Interviewer: A tryptophan sits partway along a beta strand at this site, on a CinA family protein from Microbacterium. The binder is a 90-residue minibinder.

The target sequence is: MSDTSLDEAVTNLAADLTRRGARLAVAESLTSGAVGTALGRGPDTQEWFAGSVVAYQMATKTHVLGVDADIDPCSAECAIQLATGVRRLVDTDYAVAVTGVGGPDADDAGHPAGTVYIAAVSDDASTWRLHEFDGDPAAVIAQSVEAAVALLREVVNPVSGARRDA

The starting design is: MEEKIIVFYKGKAYEISEEELKKGKILEGTVFFKYGYVRLKVEFEEPPEEKEVEITEEIEEIRRNLPKAEEREELGRKLYKIIMKILKRR

The predicted pose of the binder on its target:
Amino acid sequence: MSDTSLDEAVTNLAADLTRRGARLAVAESLTSGAVGTALGRGPDTQEWFAGSVVAYQMATKTHVLGVDADIDPCSAECAIQLATGVRRLVDTDYAVAVTGVGGPDADDAGHPAGTVYIAAVSDDASTWRLHEFDGDPAAVIAQSVEAAVALLREVVNPVSGARRDA
Amino acid sequence: MEEKIIVFYKGKAYEISEEELKKGKILEGTVFFKYGYVRLKVEFEEPPEEKEVEITEEIEEIRRNLPKAEEREELGRKLYKIIMKILKRR
């Protein structure tokens, strides 16, 4: 997805959140603030974007966001706990979290570079996805940002006229 | 039994046990708390051996993210615990 396509996706997400009067928080690890940067380029951010917490080290995940200390940071469970933690921390309707292995090498547990879990949570649901992205660390981060925005759009507007997933 | 796990594989639906689900790789999932059900995308090396079920209107609404159940929040929380336990495979 090009920067223009990403900006369009963020614009549409912002419109959906504004229409619902809803607020959104982000927890990031490997993306190091890139998700928050992409969202911050959107319109009307003061209305819907509460902020992003970059929880890069395990200790930060645990102490700031309440993630279990013995969890695998490259896992669906960790992504869900990160999203749940940041949602509670800043009291928002939605949250998204991104955690995984940017590369170039696998992590210590042997997860390949490009293994990324993305989770989105609300009062209504907890949703997660496993991605196996190609490319160097910068490409993995860029794809992770795009995937996080895409998941948020689906979670915020789960019944859209464009859904064709039967 | 109140907690059911429905898996979609090659266009068919199967009701499977927690034990059978653990044999698969969970790629995606959503727990819908207020409506008491779970949607998973699971990759299996072999087709599930559990009973194939008819794709009902209720199952189709779940697949389309159109939850219908009221007063199922307790079931949704139970399903959340089951799924989190499966994801903690160590």
């Amino acid at each position: 997805m090009s920067d223009t396509s990403l900006d369009e996706a963020v614009t549409n997400l912002a419109a959906d959140l504004t229409r619902r009067g809803a607020r959104l928080a982000v927890a990031e690890s490997l993306t190091s603030g890139a998700v928050g940067t992409a969202l911050g380029r959107g319109p009307d951010t003061q209305e819907w974007f509460a902020g992003s917490v970059v929880a890069y080290q395990m200790a930060t995940k645990t102490h700031v966001l309440g993630v279990d200390a013995d969890i695998d940071p490259c896992s669906a469970e960790c992504a869900i706990q990160l999203a749940t933690g940041v949602r509670r921390l800043v009291d928002t309707d939605y949250a998204v979290a991104v955690t995984g292995v940017g590369g170039p090498d696998a992590d210590d547990a042997g997860h390949p570079a490009g293994t990324v879990y993305i989770a989105a949570v609300s009062d209504d649901a907890s949703t997660w996805r496993l991605h196996e992205f190609d490319g160097d660390p910068a490409a993995v981060i860029a794809q992770s940002v795009e995937a996080a925005v895409a998941l948020l759009r689906e979670v915020v507007n789960p019944v859209s006229g464009a859904r064709r997933d039967a | 039994m109140e907690e059911k796990i429905i898996v979609f594989y090659k266009g068919k639906a199967y009701e499977i046990s927690e034990e059978e689900l653990k044999k698969g790789k969970i790629l995606e999932g959503t727990v819908f708390f207020k409506y008491g059900y779970v949607r998973l995308k699971v990759e299996f090396e072999e087709p599930p051996e559990e009973k194939e079920v008819e794709i009902t209107e209720e199952i189709e609404e779940i697949r389309r993210n159109l939850p219908k159940a009221e007063e199922r929040e307790e079931l949704g929380r139970k399903l959340y615990k089951i799924i989190m336990k499966i994801l903690k495979r160590r």

How do they meet?

Designer: Every structure and outcome here is computed, and none is measured. The binder's third strand pairs with the target's strand around Trp128. Binder Leu27, Gly29, Val31 and Phe33 make backbone hydrogen bonds to target Leu130, Trp128, Ser126 and Asp124, respectively. Binder Lys25, Glu28 and Lys88 form salt bridges with target Glu132, Arg129 and Glu77. Each mutant is compared with the incumbent, the best design so far.

Interviewer: Does E28W/G29W hurt binding?

Designer: Yes, it is predicted to hurt. Both positions are on the pairing strand, where Glu28 bridges to target Arg129 and Gly29 bonds to target Trp128. The mutant has no reliable docking arrangement. Losing the charge pair, adding two bulky rings, or both could be responsible.

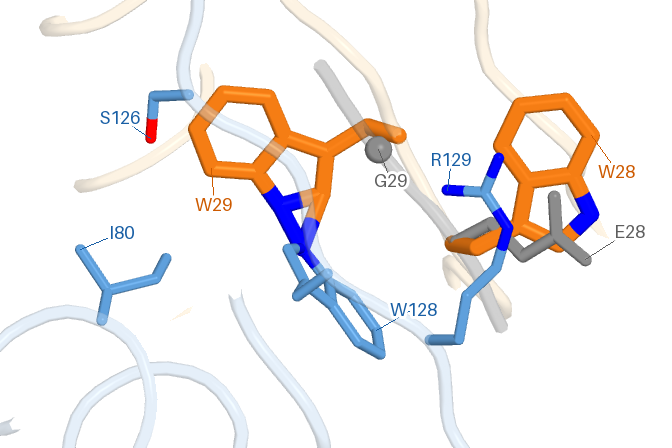
G29W and E28W near target Trp128 and Arg129, with old side chains gray, new ones orange and target residues blue. Dashes in these pictures mark polar contacts in a single prediction; only those that persist from model to model count as bonds in the text.

Interviewer: Up, down or flat for R63Q/I83L?

Designer: Flat, by prediction. Position 63, in the second helix, stays out of steady contact. Leu83, in the sixth strand, grazes target Ile80 and Trp128, which the isoleucine does not. The binder shifts and its Lys34 settles against target Asp124, with no net benefit. The starting design stays.

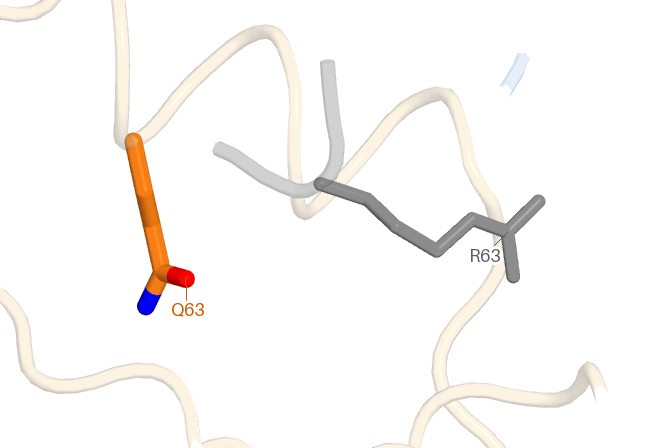
R63Q, with the old binder laid onto the new pose and no target residue near enough to draw.

Interviewer: Is binding enhanced by R39Y/L75K?

Designer: Yes, in the model, and this becomes the incumbent. Position 39, in the fourth strand, only brushes target Arg163 as either residue, and position 75, in the fifth, makes no lasting contact. The contacts do not explain the gain.

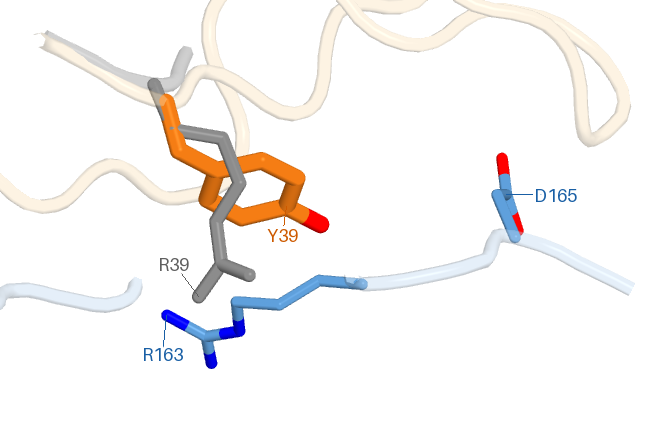
R39Y near target Arg163 and Asp165.

Interviewer: What does V31Y/K88A do?

Designer: It weakens predicted binding. Tyr31 keeps the backbone bond to target Ser126, lies against Ser126 and Trp128, and hydrogen-bonds to the tryptophan. But Ala88, in a loop near the binder's end, gives up the salt bridge with target Glu77. That loss may outweigh the new contacts, or the tyrosine may itself fit poorly.

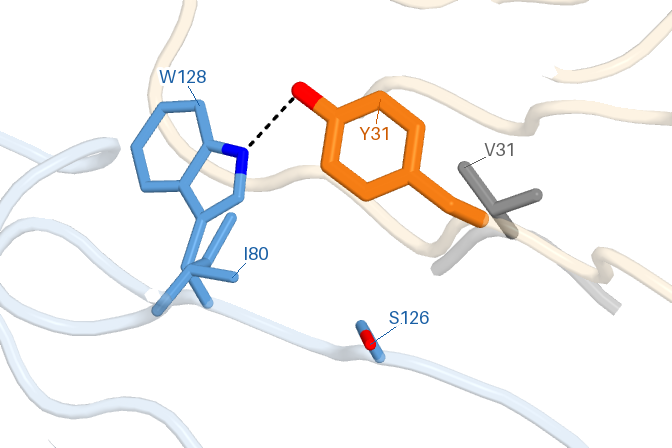
V31Y beside target Ile80, Ser126 and Trp128.

Interviewer: What is the expected effect of K34D/K88S?

Designer: It is expected to diminish binding greatly. In the incumbent, these loop lysines pair with target Asp124 and Glu77. The mutant removes both positive charges and has no dependable pose. Asp34 would also put an acid beside an acid, which probably adds repulsion.

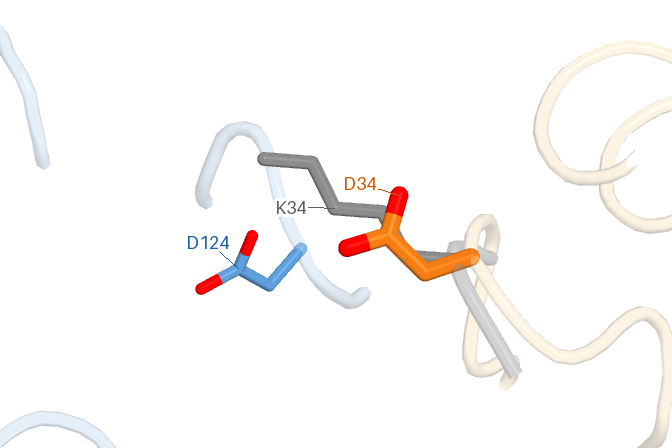
K34D next to target Asp124.

Interviewer: Does E28Q/I55V hurt?

Designer: Yes, predicted binding falls. Gln28 still rests on target Arg129 but, being neutral, cannot form the salt bridge. Loop position 55 has no steady contact either way, and binder Leu87 gains one with target Ala76. Glutamine is close to glutamate in shape, so the missing charge is the likeliest cause.

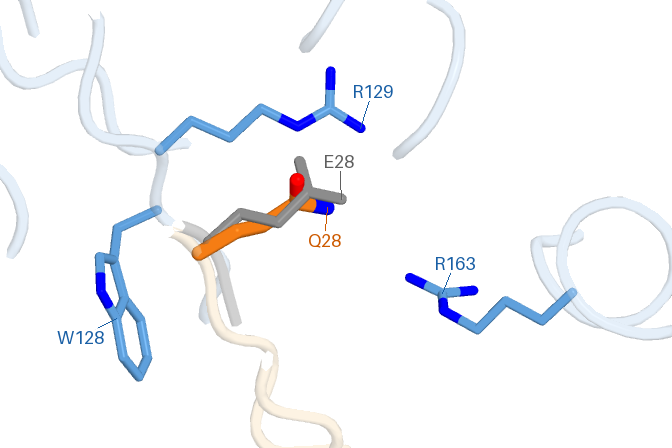
E28Q near target Trp128, Arg129 and Arg163.

Interviewer: Up, down or flat for G29Q/I55M?

Designer: Up, as computed, and both mutations carry forward. Gln29 keeps the backbone bond to target Trp128 and adds a side chain that lies against it, while Met55 stays off the interface. The binder shifts: its Phe33 reaches target Asp123, its Lys34 loses the bridge to Asp124, and its Tyr80 and Met84 leave target Ile80. Covering the tryptophan plausibly helps, and glutamine also suits a strand better than glycine does.

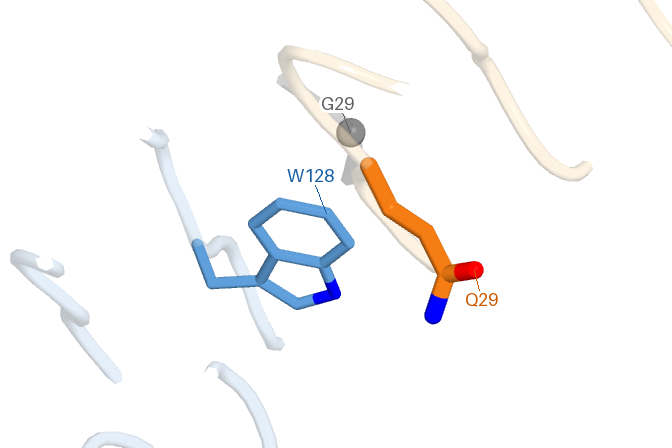
G29Q beside target Trp128.

Interviewer: Is binding enhanced by F32N/V53I?

Designer: No, the prediction is essentially unaltered, so the incumbent stands. Position 32 only skims target Asp124 and Ala125 with either side chain, and loop position 53 has no steady contact. Binder Lys34 gains packing and a backbone bond with Asp124, while Phe33 leaves Asp123. The ring at 32 seems dispensable.

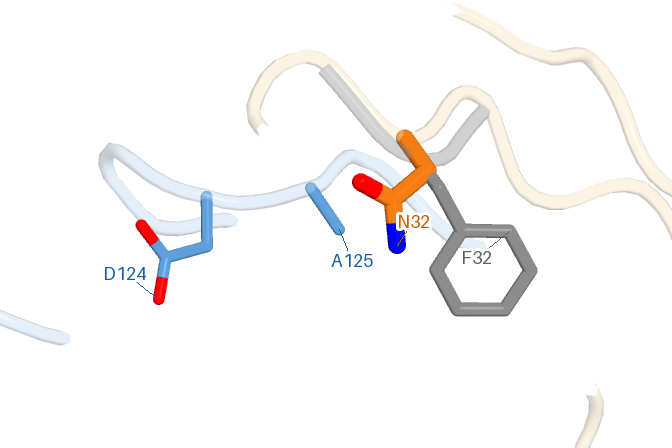
F32N near target Asp124 and Ala125.

Interviewer: What does Q29G/F32N do?

Designer: It weakens modelled binding. Gly29 retains the backbone bond but loses the side-chain contact with target Trp128, and Asn32 again only skims the surface. The pose moves, with the same exchange at Lys34 and Phe33, and binder Tyr80 returns to target Ile80. Since F32N is tolerated in the previous mutant, losing Gln29 is the probable cause.

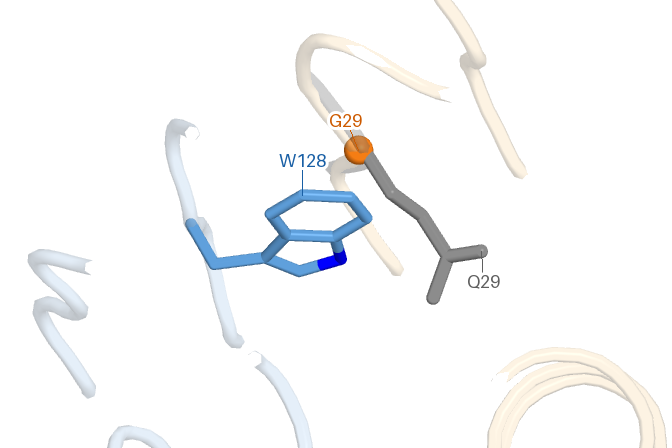
Q29G beside target Trp128.

Interviewer: What should we expect from E28S/Q29H?

Designer: Much weaker predicted binding, with no convincing pose. Serine is short and uncharged, so it cannot replace Glu28's bridge to target Arg129. Histidine may not reproduce Gln29's fit on target Trp128, though the two effects cannot be separated.

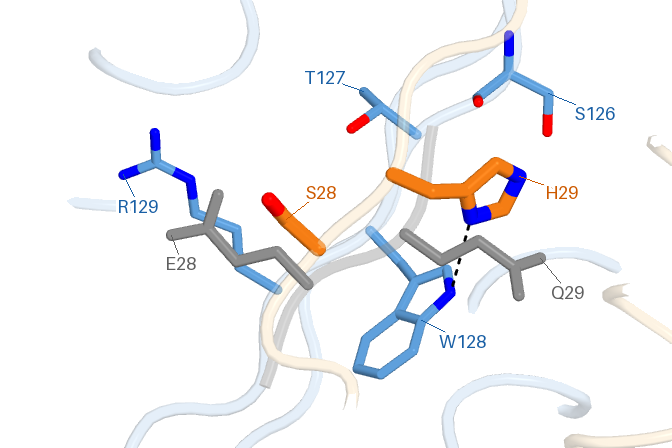
Q29H and E28S along target Ser126, Thr127, Trp128 and Arg129.

Interviewer: Does Q29G/Y39R hurt?

Designer: Yes, badly, according to the prediction. Gly29 again keeps only its backbone bond to target Trp128, and position 39 has no steady contact before or after. The binder shifts, bringing its Leu40, Ile83 and Leu87 onto the tryptophan and taking Phe33 off target Asp123. Those hydrophobic contacts apparently do not replace Gln29, but the contacts leave the size of the drop unexplained.

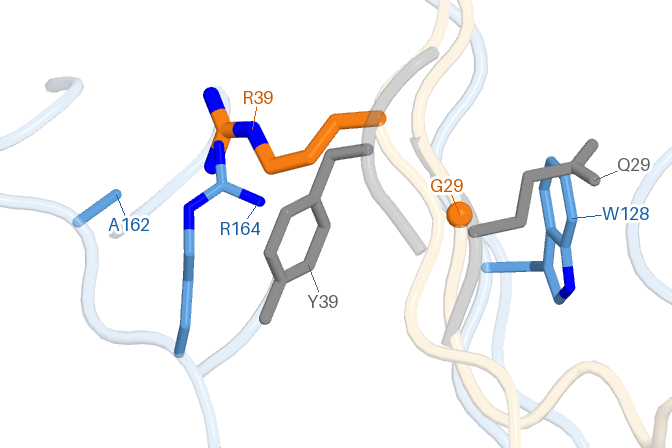
Q29G and Y39R with target Trp128, Ala162 and Arg164.

Interviewer: Up, down or flat for E28I/K68N?

Designer: Sharply down in the model, and no trustworthy pose emerges. Isoleucine favors strands but offers target Arg129 no opposite charge. Lys68, in a loop, only brushes target Asp165 in the incumbent, so I suspect mainly the loss of Glu28.

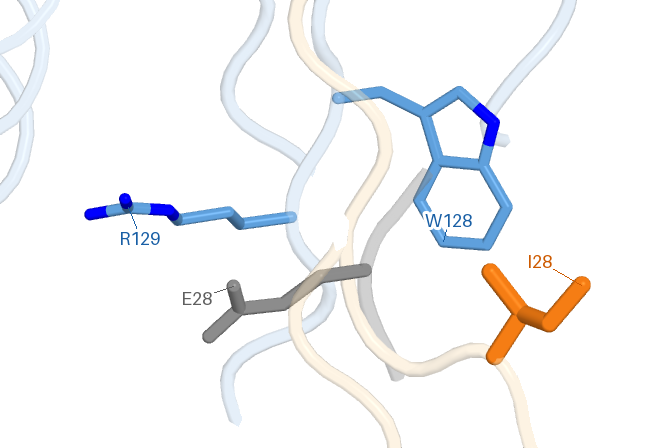
E28I near target Trp128 and Arg129, with the mutant laid onto the earlier design's pose.

Interviewer: Is binding enhanced by I26E/E28Y?

Designer: No, it is predicted to be greatly diminished, and the placement becomes uncertain. Ile26 rests on target Trp128, and glutamate replaces that hydrophobic side chain with a charged one. Tyr28 removes the acid facing target Arg129. Moving the negative charge two places along the strand does not appear to compensate.

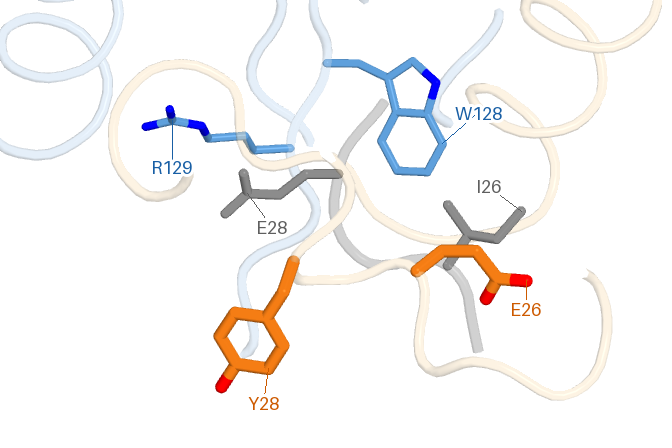
I26E and E28Y near target Trp128 and Arg129, with the mutant laid onto the earlier design's pose.

Interviewer: What does K25R/Y39R do?

Designer: It strengthens predicted binding and becomes the incumbent. Arg25 keeps the salt bridge to target Glu132, perhaps with better geometry from its broad guanidinium group. Arg39 has no steady contact, and binder Pro67 now touches target Ser160. Neither mutation is isolated, but Arg39 is evidently compatible with a gain when Gln29 is present.

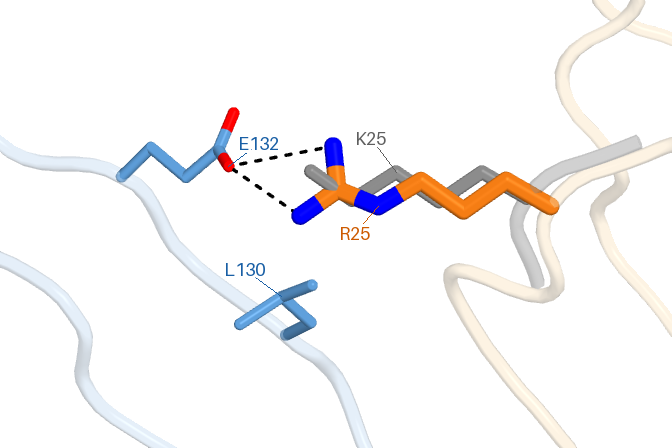
K25R near target Leu130 and Glu132.

Interviewer: What is the expected effect of F33K/L66D?

Designer: It is expected to enhance binding, and both mutations are kept. Phe33, in the loop after the pairing strand, lies across target Asp123 through Ser126. Lys33 retains the backbone bond to Asp124 and the packing on Asp124 and Ala125, and adds a hydrogen bond to the backbone of target Ser122. A lysine may suit this acidic turn better, despite coming close to the like charge of target Arg87. Asp66, in another loop, has no steady contact, though an indirect contribution is possible.

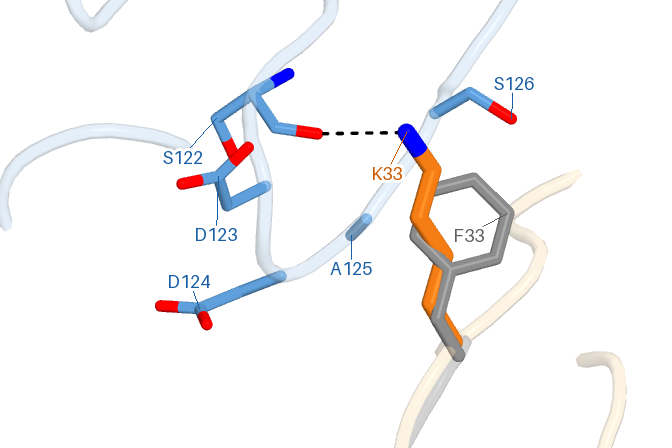
F33K beside target Ser122, Asp123, Asp124, Ala125 and Ser126.

Interviewer: Which design is best overall?

Designer: That one. It carries K25R/G29Q/F33K/I55M/L66D/L75K, with position 39 back to arginine. Its interface is confidently modelled, and its predicted binding is far better than the starting design's.

Its sequence is: MEEKIIVFYKGKAYEISEEELKKGRILEQTVFKKYGYVRLKVEFEEPPEEKEVEMTEEIEEIRRNDPKAEEREEKGRKLYKIIMKILKRR

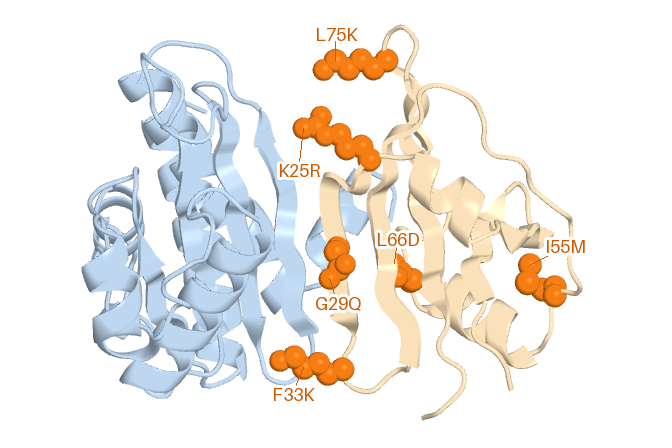
The final complex, with the target pale blue, the binder pale orange and side chains that differ from the start as orange spheres.

Interviewer: What does this target want from a binder?

Designer: The predictions favor a paired strand, with backbone bonds from binder positions 27, 29, 31 and 33, and Thr30 hydrogen-bonded to target Thr127. Along it, they favor arginine at 25 for target Glu132, glutamate at 28 for target Arg129, and hydrophobic Ile26 with Gln29 against target Trp128. At the acidic turn they favor lysine at 33. Binder Lys68 adds a bridge to target Glu154, although it sits near Arg129, while position 32 seems tolerant.

They argue most consistently against replacing Glu28, since every mutant that does so fares worse, and against returning Gln29 to glycine. With less certainty, because the mutations come in pairs, they also disfavor an acid at 26 or 34, tryptophan or histidine at 29, and removing Lys88 while it pairs with target Glu77.